The target was the WIYLD domain-containing protein from Andropogoneae.

Target sequence, possibly a single domain of the protein: MPARRPRKGNRRIDAAIDHFGAMGYAARDIRAVVADLLKVYGGPGPDVWRVLEEGSYELVQNRIFEIEEEEKQKQDQQLLLEYHQQQDGQQVEDEPPQVG

Starting nanobody, numbered sequentially along its chain: EVQLVESGGGLVQPGGSLRLSCAASGFTIRDFDMAWFRQAPGKEREFVAESTVTGLLNYGASVVGRFTMSRDDSKNTVYLQMNSLRAEDTAVYYCAALDIQDLDNPYQYWGQGTLVTVSS

Modelled complex:
């Protein structure tokens, strides 16, 4: 296929997608993460892209881990809330539950 | 067709509060980074707040701690709660949206703006 991406930025996001796609991440998720980081570091441009590409996309990988940890914490909090609701239905509880 | 329509602007005294709304149509805000910008007369357009697809919330230094951005998926609307308003907050406030599939461009979609005036 002779298809080549001639525009700046298009090639750089495509490279990031290819890198993380090999690890099983969806393109949409990588675009969302890169969008976050471009904004944090001052918008799209060669200097910011160089920072994002450094260390085999270390900053991108770290942001992905942050999002995954945030989602795990939300899931853990939801499971705890569901467990607490079941415990209220199974026993008399003098201790007030933390609502949240 | 993508449209963004701001509302809720008006005249308010210093120290007061105001809530801006931006209703989106033609797309779901779930797939877009959403932001507020403002422009006072004679000044450059200034970033105010953003809410990203991943759930990141960012604020401009001049508004952090006073303004809060939020989303309501059921109404396809974003909000800007502005507290402790100051004369320097006087500006036209713009809602903006960025399709995360097109990161080469800045925020592509803009509303017409709503005027906020903070005056004694």
């Amino acid at each position: 296929m002779p298809a080549r991406r001639p525009r700046k930025g298009n090639r750089r996001i495509d490279a990031a997608i290819d890198h993380f796609g090999a690890m099983g991440y969806a393109a949409r998720d990588i675009r969302a993460v890169v969008a976050d980081l471009l904004k944090v570091y001052g918008g799209p441009g060669p200097d910011v892209w160089r920072v994002l590409e450094e260390g085999s996309y270390e900053l991108v990988q770290n942001r992905i881990f942050e999002i995954e940890e945030e989602e795990k914490q939300k899931q853990d909090q939801q499971l705890l809330l569901e467990y607490h609701q079941q415990q209220d239905g199974q026993q008399v509880e003098d201790e007030p539950p933390q609502v949240g | 067709e993508v449209q963004l329509v701001e509302s809720g602007g008006g005249l308010v005294q210093p120290g007061g509060s105001l809530r801006l709304s931006c209703a989106a149509s033609g797309f779901t805000i779930r797939d877009f980074d959403m932001a507020w910008f403002r422009q006072a007369p004679g000044k450059e357009r200034e970033f105010v707040a953003e809410s990203t697809v991943t759930g990141l919330l960012n604020y401009g230094a001049s508004v952090v701690g006073r303004f809060t951005m939020s989303r309501d998926d059921s109404k396809n609307t974003v909000y800007l709660q502005m507290n402790s308003l100051r004369a320097e907050d006087t500006a036209v406030y713009y809602c903006a949206a960025l399709d995360i599939q097109d990161l080469d461009n800045p925020y592509q979609y803009w509303g017409q703006g709503t005027l906020v005036t903070v005056s004694s």

All structures and binding outcomes described here were computed, and none was tested by experiment.

The first variant changed the binder's Asn105 to Ser, at a CDR3 position with no consistent contact with the target. It ranked worse than the starting design and was set aside. Serine made no lasting contact either, so the contacts did not explain the decline.

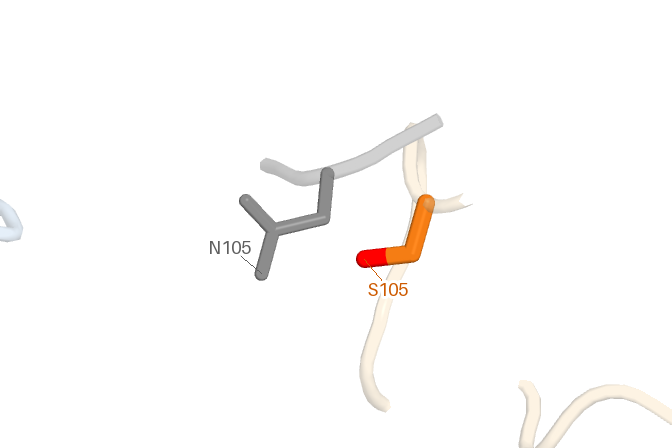
Asn105 to Ser, with the old side chain gray and the new one orange; target residues, blue in the close-ups, are too distant to appear here. In every panel, a dashed line is a polar contact in that particular model; the text goes by what most predictions agree on, which may be fewer bonds.

In CDR1, Asp33 to Arg replaced an acid that lay against the target's Lys39 and formed a salt bridge with it, while also sitting near the like-charged target Asp36. Predicted binding was much weaker, and no reliable bound arrangement emerged. The reversal of charge probably turned attraction to Lys39 into repulsion.

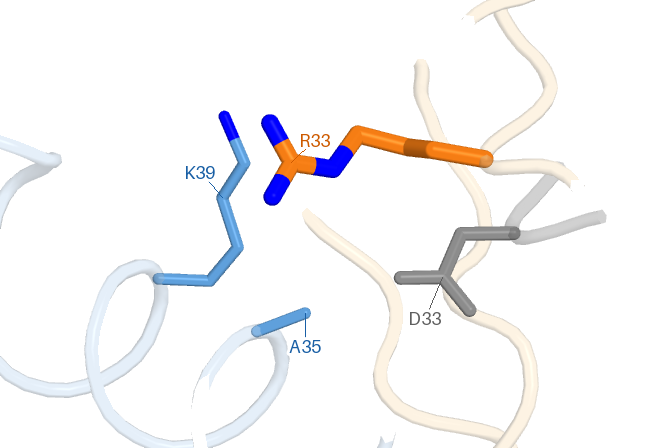
Asp33 to Arg, with the target's Ala35 and Lys39.

Asp33 to Lys exchanged the same salt-bridging residue for a more slender positive side chain. This variant ranked far worse, and its position on the target was uncertain. Taken together, the two replacements suggested that pairing with target Lys39 mattered more than relieving any repulsion from target Asp36.

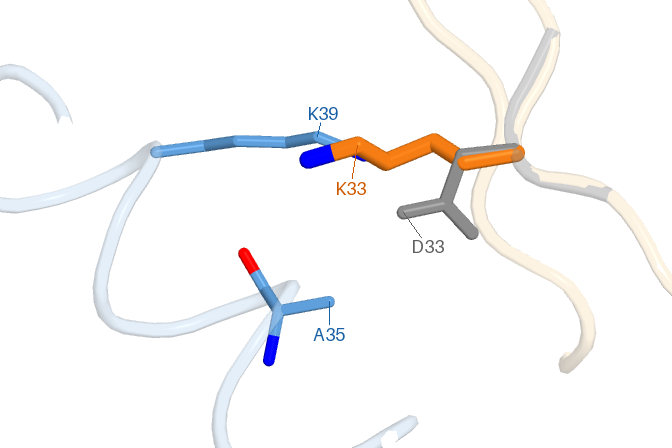
Asp33 to Lys, superimposed on the earlier design's pose, with the target's Ala35 and Lys39.

The CDR2 replacement Leu56 to Arg altered a side chain that rested against the target's Asp36. Computed binding went down, and the complex could not be modelled with confidence. Arginine might in principle have paired with that aspartate, but the target's Lys39 and Arg63 were also nearby and may have repelled it.

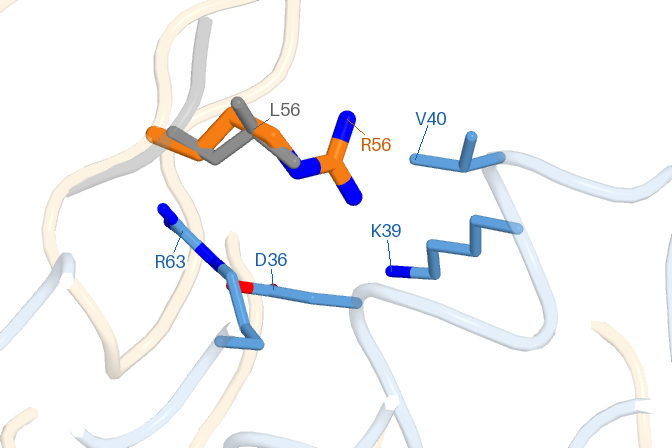
Leu56 to Arg, with the target's Asp36, Lys39, Val40 and Arg63.

Leu103 to Ile changed a CDR3 residue that packed against Ile13, Arg31, Val34 and Ala35 on the helical surface of the target. The variant ranked about the same, and leucine was retained. Isoleucine touched target Ala35 and Leu38 instead, which suggested that a nonpolar side chain of the same size could find comparable packing within this patch.

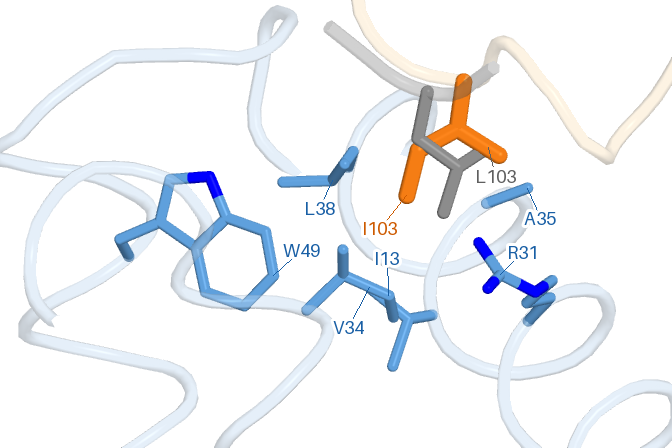
Leu103 to Ile, with the target's Ile13, Arg31, Val34, Ala35, Leu38 and Trp49.

Leu103 to Phe put an aromatic ring in place of the same leucine and its nonpolar contacts. The replacement was computed to be unfavorable. Phenylalanine reached the target's Ile13, Ala35 and Leu38, but not Arg31 or Val34. Since isoleucine had given up those last contacts without penalty, the likelier difficulty was the bulk or flat shape of the ring.

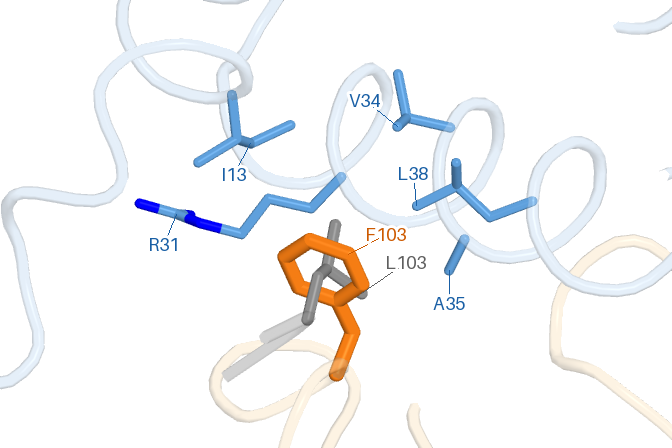
Leu103 to Phe, with the target's Ile13, Arg31, Val34, Ala35 and Leu38.

At the adjacent CDR3 position, Asp104 to Gln replaced a residue that hydrogen-bonded to Asn10 in a target loop. Predicted binding was essentially unchanged, and the aspartate stayed. Glutamine lost that bond and only grazed the target's Pro44, so neither the bond nor the negative charge appeared indispensable.

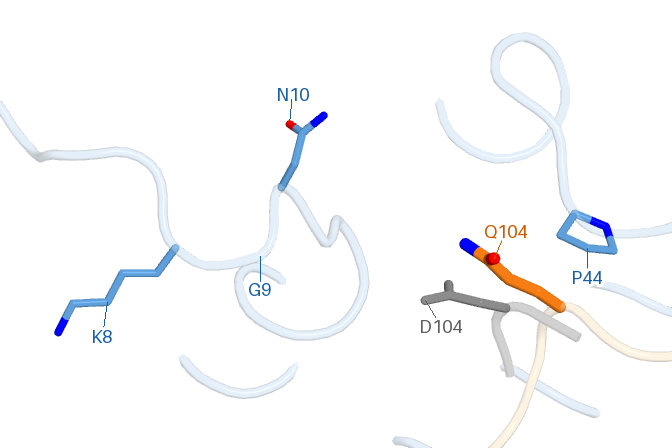
Asp104 to Gln, with the target's Lys8, Gly9, Asn10 and Pro44.

Further along CDR3, Tyr107 to Gln removed a ring that lay against the target's Lys39. The variant ranked worse than the starting design, which was still the best design so far. Glutamine kept no regular contact with the target, probably because it lacked the broad face that an aromatic ring offers to a lysine side chain.

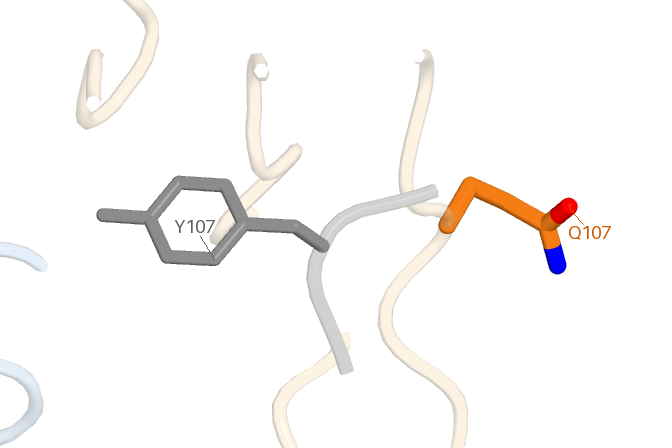
Tyr107 to Gln, with the old binder superimposed on the new pose and no target residue near enough to draw.

Val53 to Lys, in CDR2, replaced a small nonpolar residue in contact with the target's Ala32. Computed binding fell sharply, and the binder could not be placed reliably. A long, charged side chain was probably ill suited to close packing against alanine, particularly with the target's Arg28 and Arg31 nearby.

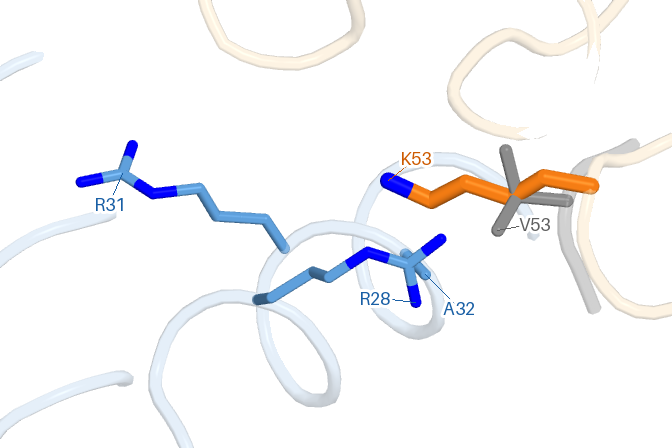
Val53 to Lys, superimposed on the earlier design's pose, with the target's Arg28, Arg31 and Ala32.

With Asp104 to Leu, the binder's hydrogen-bonding partner for target Asn10 became a hydrocarbon side chain. Predicted binding was weaker, and the model of the complex was uncertain. Glutamine had been tolerated without that bond, so the position more likely preferred a polar residue in general, in keeping with the largely polar target loop beside it.

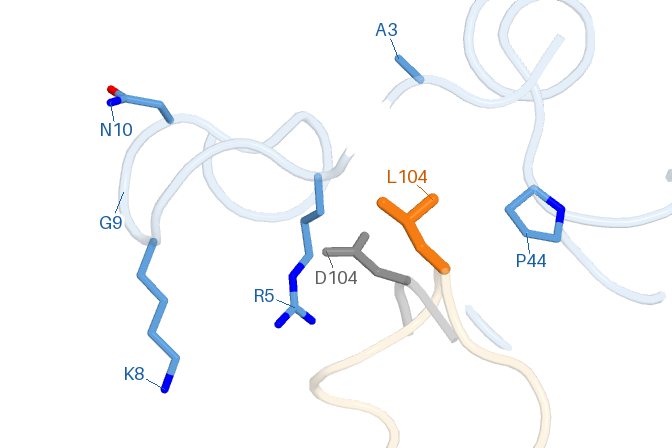
Asp104 to Leu, with the target's Ala3, Arg5, Lys8, Gly9, Asn10 and Pro44.

Leu98 to Arg changed a CDR3 residue that only brushed the target's Lys39. The replacement was computed to be strongly unfavorable and yielded no dependable binding pose. Because leucine had made so little contact, the likely cause was the positive charge introduced beside Lys39.

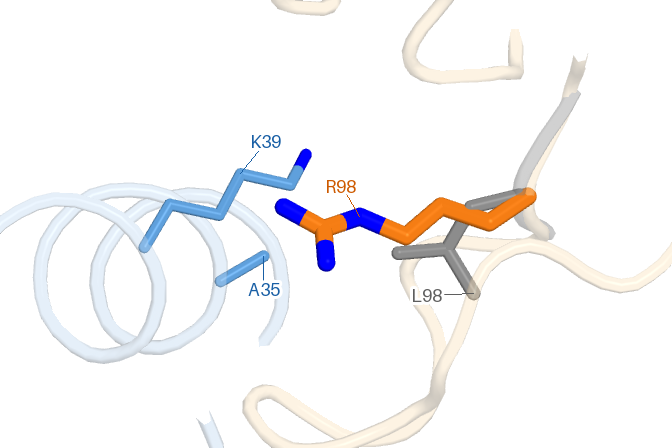
Leu98 to Arg, superimposed on the earlier design's pose, with the target's Ala35 and Lys39.

Thr54 to Arg replaced a CDR2 residue that nestled against the target's Ala32, Val33, Asp36 and Ile67 and hydrogen-bonded to Asp36 and Arg63. This variant ranked far worse, with no trustworthy placement on the target. Threonine combines a methyl group for packing with a hydroxyl for hydrogen bonding, and arginine was probably too large to serve in the same space.

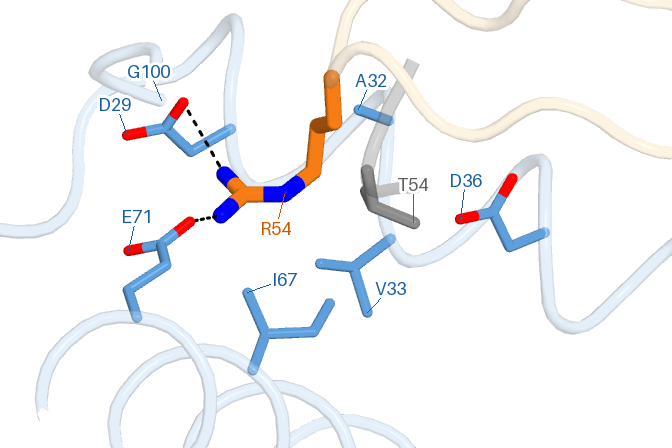
Thr54 to Arg, with target residues including Ala32, Val33, Asp36 and Ile67.

In CDR3, Gln101 to Trp enlarged a side chain that packed against the target's Arg31. Predicted binding was stronger, and the variant became the best design so far. Tryptophan lay against both Arg28 and Arg31 of the target and made a backbone hydrogen bond with Arg31. The binder's Asp31 also gained packing against target Arg28, as did its Ile100 against target Arg31. The broad, electron-rich indole ring was probably a good match for these arginines.

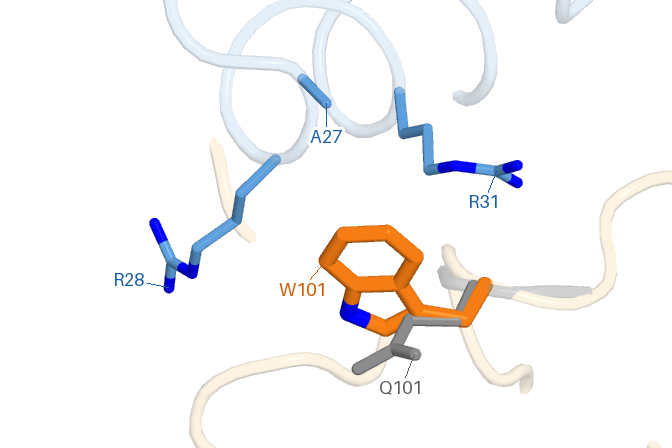
Gln101 to Trp, with the target's Ala27, Arg28 and Arg31.

Leu98 to Tyr was made in the design carrying Trp101, where the leucine had no persistent target contact. Computed binding went up greatly, and this became the best design so far, with both replacements carried forward. Tyrosine packed against the target's Ala35 and Lys39, and the binder's Pro106 gained contact with target Pro44. The hydrogen bond from binder Thr52 to target Asp36 disappeared, as did the backbone bond between Trp101 and target Arg31. The new packing apparently outweighed these losses: tyrosine could reach the helix and lie along Lys39 without the positive charge that arginine had brought.

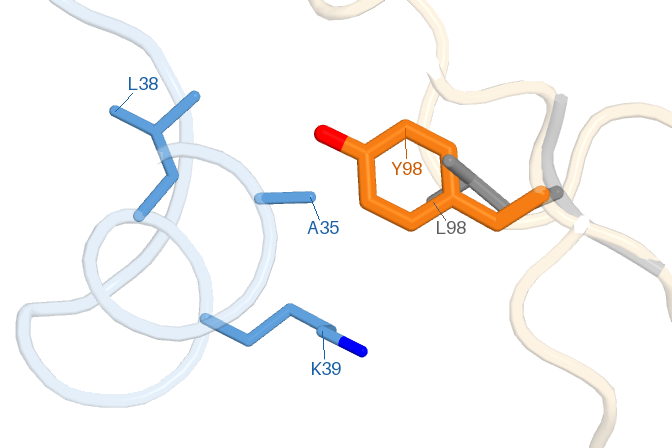
Leu98 to Tyr, with the target's Ala35, Leu38 and Lys39.

Tyr107 to Val shortened the other binder tyrosine resting on target Lys39. It ranked far worse than the best design so far. Valine had no stable target contact, binder Tyr98 lost its packing against target Ala35, and binder Ile100 lost both its packing and a backbone hydrogen bond with target Arg31. As neither glutamine nor valine had substituted for it, the ring probably mattered for covering Lys39, and perhaps also for supporting the rest of CDR3.

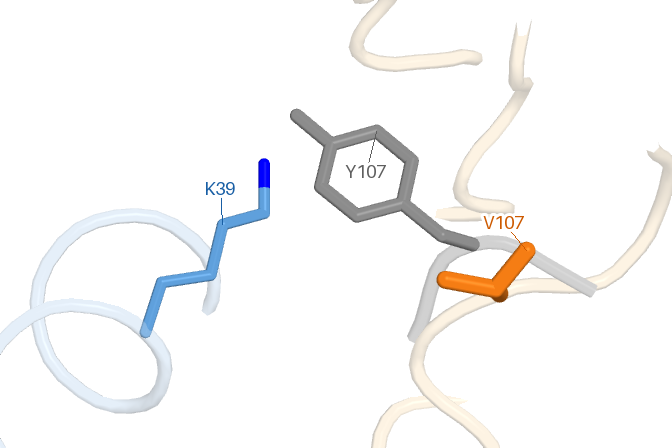
Tyr107 to Val, with the target's Lys39.

Arg30 to Tyr changed a CDR1 residue that packed against the target's Arg28 and made a backbone hydrogen bond with it, despite their like charges. Predicted binding was much weaker, and no convincing complex was obtained. The contacts offered no clear explanation, although the result showed that removing an apparent charge conflict need not help.

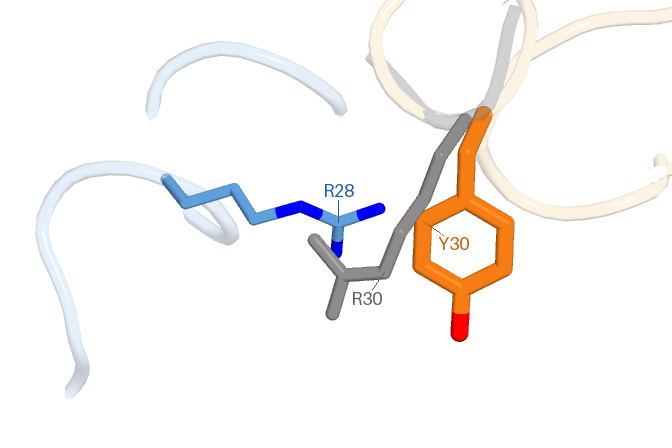
Arg30 to Tyr, superimposed on the earlier design's pose, with the target's Arg28.

Leu56 to Val trimmed a CDR2 side chain that by this stage only skimmed the target's Asp36 and Arg63. The replacement was computed to be roughly neutral and was not adopted. Valine made the same faint contacts, while the binder's Thr54 lost its hydrogen bond to target Arg63. This peripheral position seemed to tolerate a smaller nonpolar residue more readily than a long, positive one.

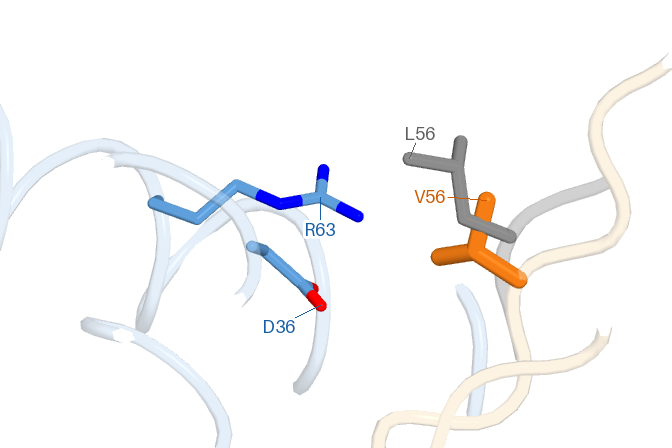
Leu56 to Val, with the target's Asp36 and Arg63.

Asp31 to Tyr replaced a CDR1 acid that both packed against the target's Arg28 and formed a salt bridge with it. Computed binding dropped steeply, and the aspartate was kept. Tyrosine still touched Arg28, but the salt bridge was gone and the binder's Trp101 no longer packed against that arginine. An aromatic ring here apparently could not make up for the charge pairing, and may have competed with the tryptophan.

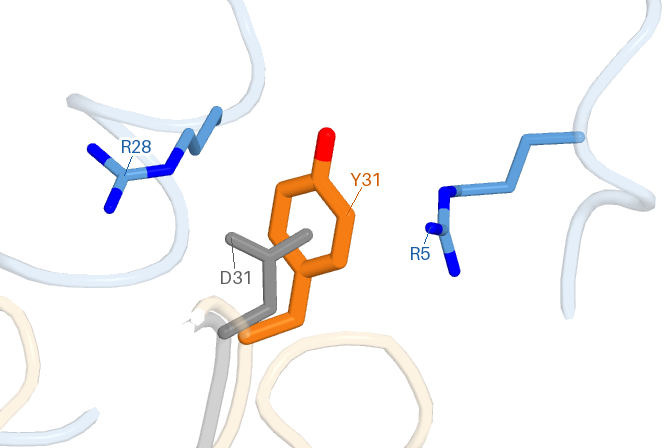
Asp31 to Tyr, with the target's Arg5 and Arg28.

The best design overall carried Gln101 to Trp and Leu98 to Tyr. It ranked far better than the starting nanobody, and its interface was predicted with confidence.

Its sequence was: EVQLVESGGGLVQPGGSLRLSCAASGFTIRDFDMAWFRQAPGKEREFVAESTVTGLLNYGASVVGRFTMSRDDSKNTVYLQMNSLRAEDTAVYYCAAYDIWDLDNPYQYWGQGTLVTVSS

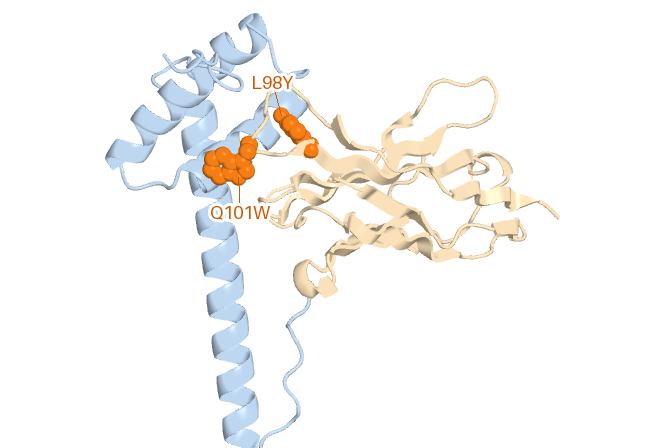
The final complex, with the target pale blue, the binder pale orange and the side chains that differ from the start shown as orange spheres.

For this target, the predictions favored a binder that met exposed positive side chains with both acids and aromatic rings. Target Lys39 formed salt bridges with the binder's Asp33 and Glu50 and was packed against by Tyr98 and Tyr107. Target Arg28 paired with the binder's Asp31, while Trp101 covered both Arg28 and Arg31. The nonpolar helical surface was served by compact binder side chains: Val53 and Ile100 against target Ala32, leucine or isoleucine at 103 near target Ala35, and Thr54 where packing and hydrogen bonding met around target Asp36. Toward the edges, the predictions accepted aspartate or glutamine at binder position 104 and leucine or valine at 56.

The predictions disfavored new positive charges at binder positions 33, 53, 54, 56 and 98, loss of the ring at 107, and leucine at 104. They also favored keeping Arg30 and Asn105, for reasons the contacts left unclear. Aromatic rings improved predicted binding at 98 and 101, where they extended the packing against target lysine and arginine side chains, but lowered it at 30, 31 and 103, where they displaced residues already well engaged with the target.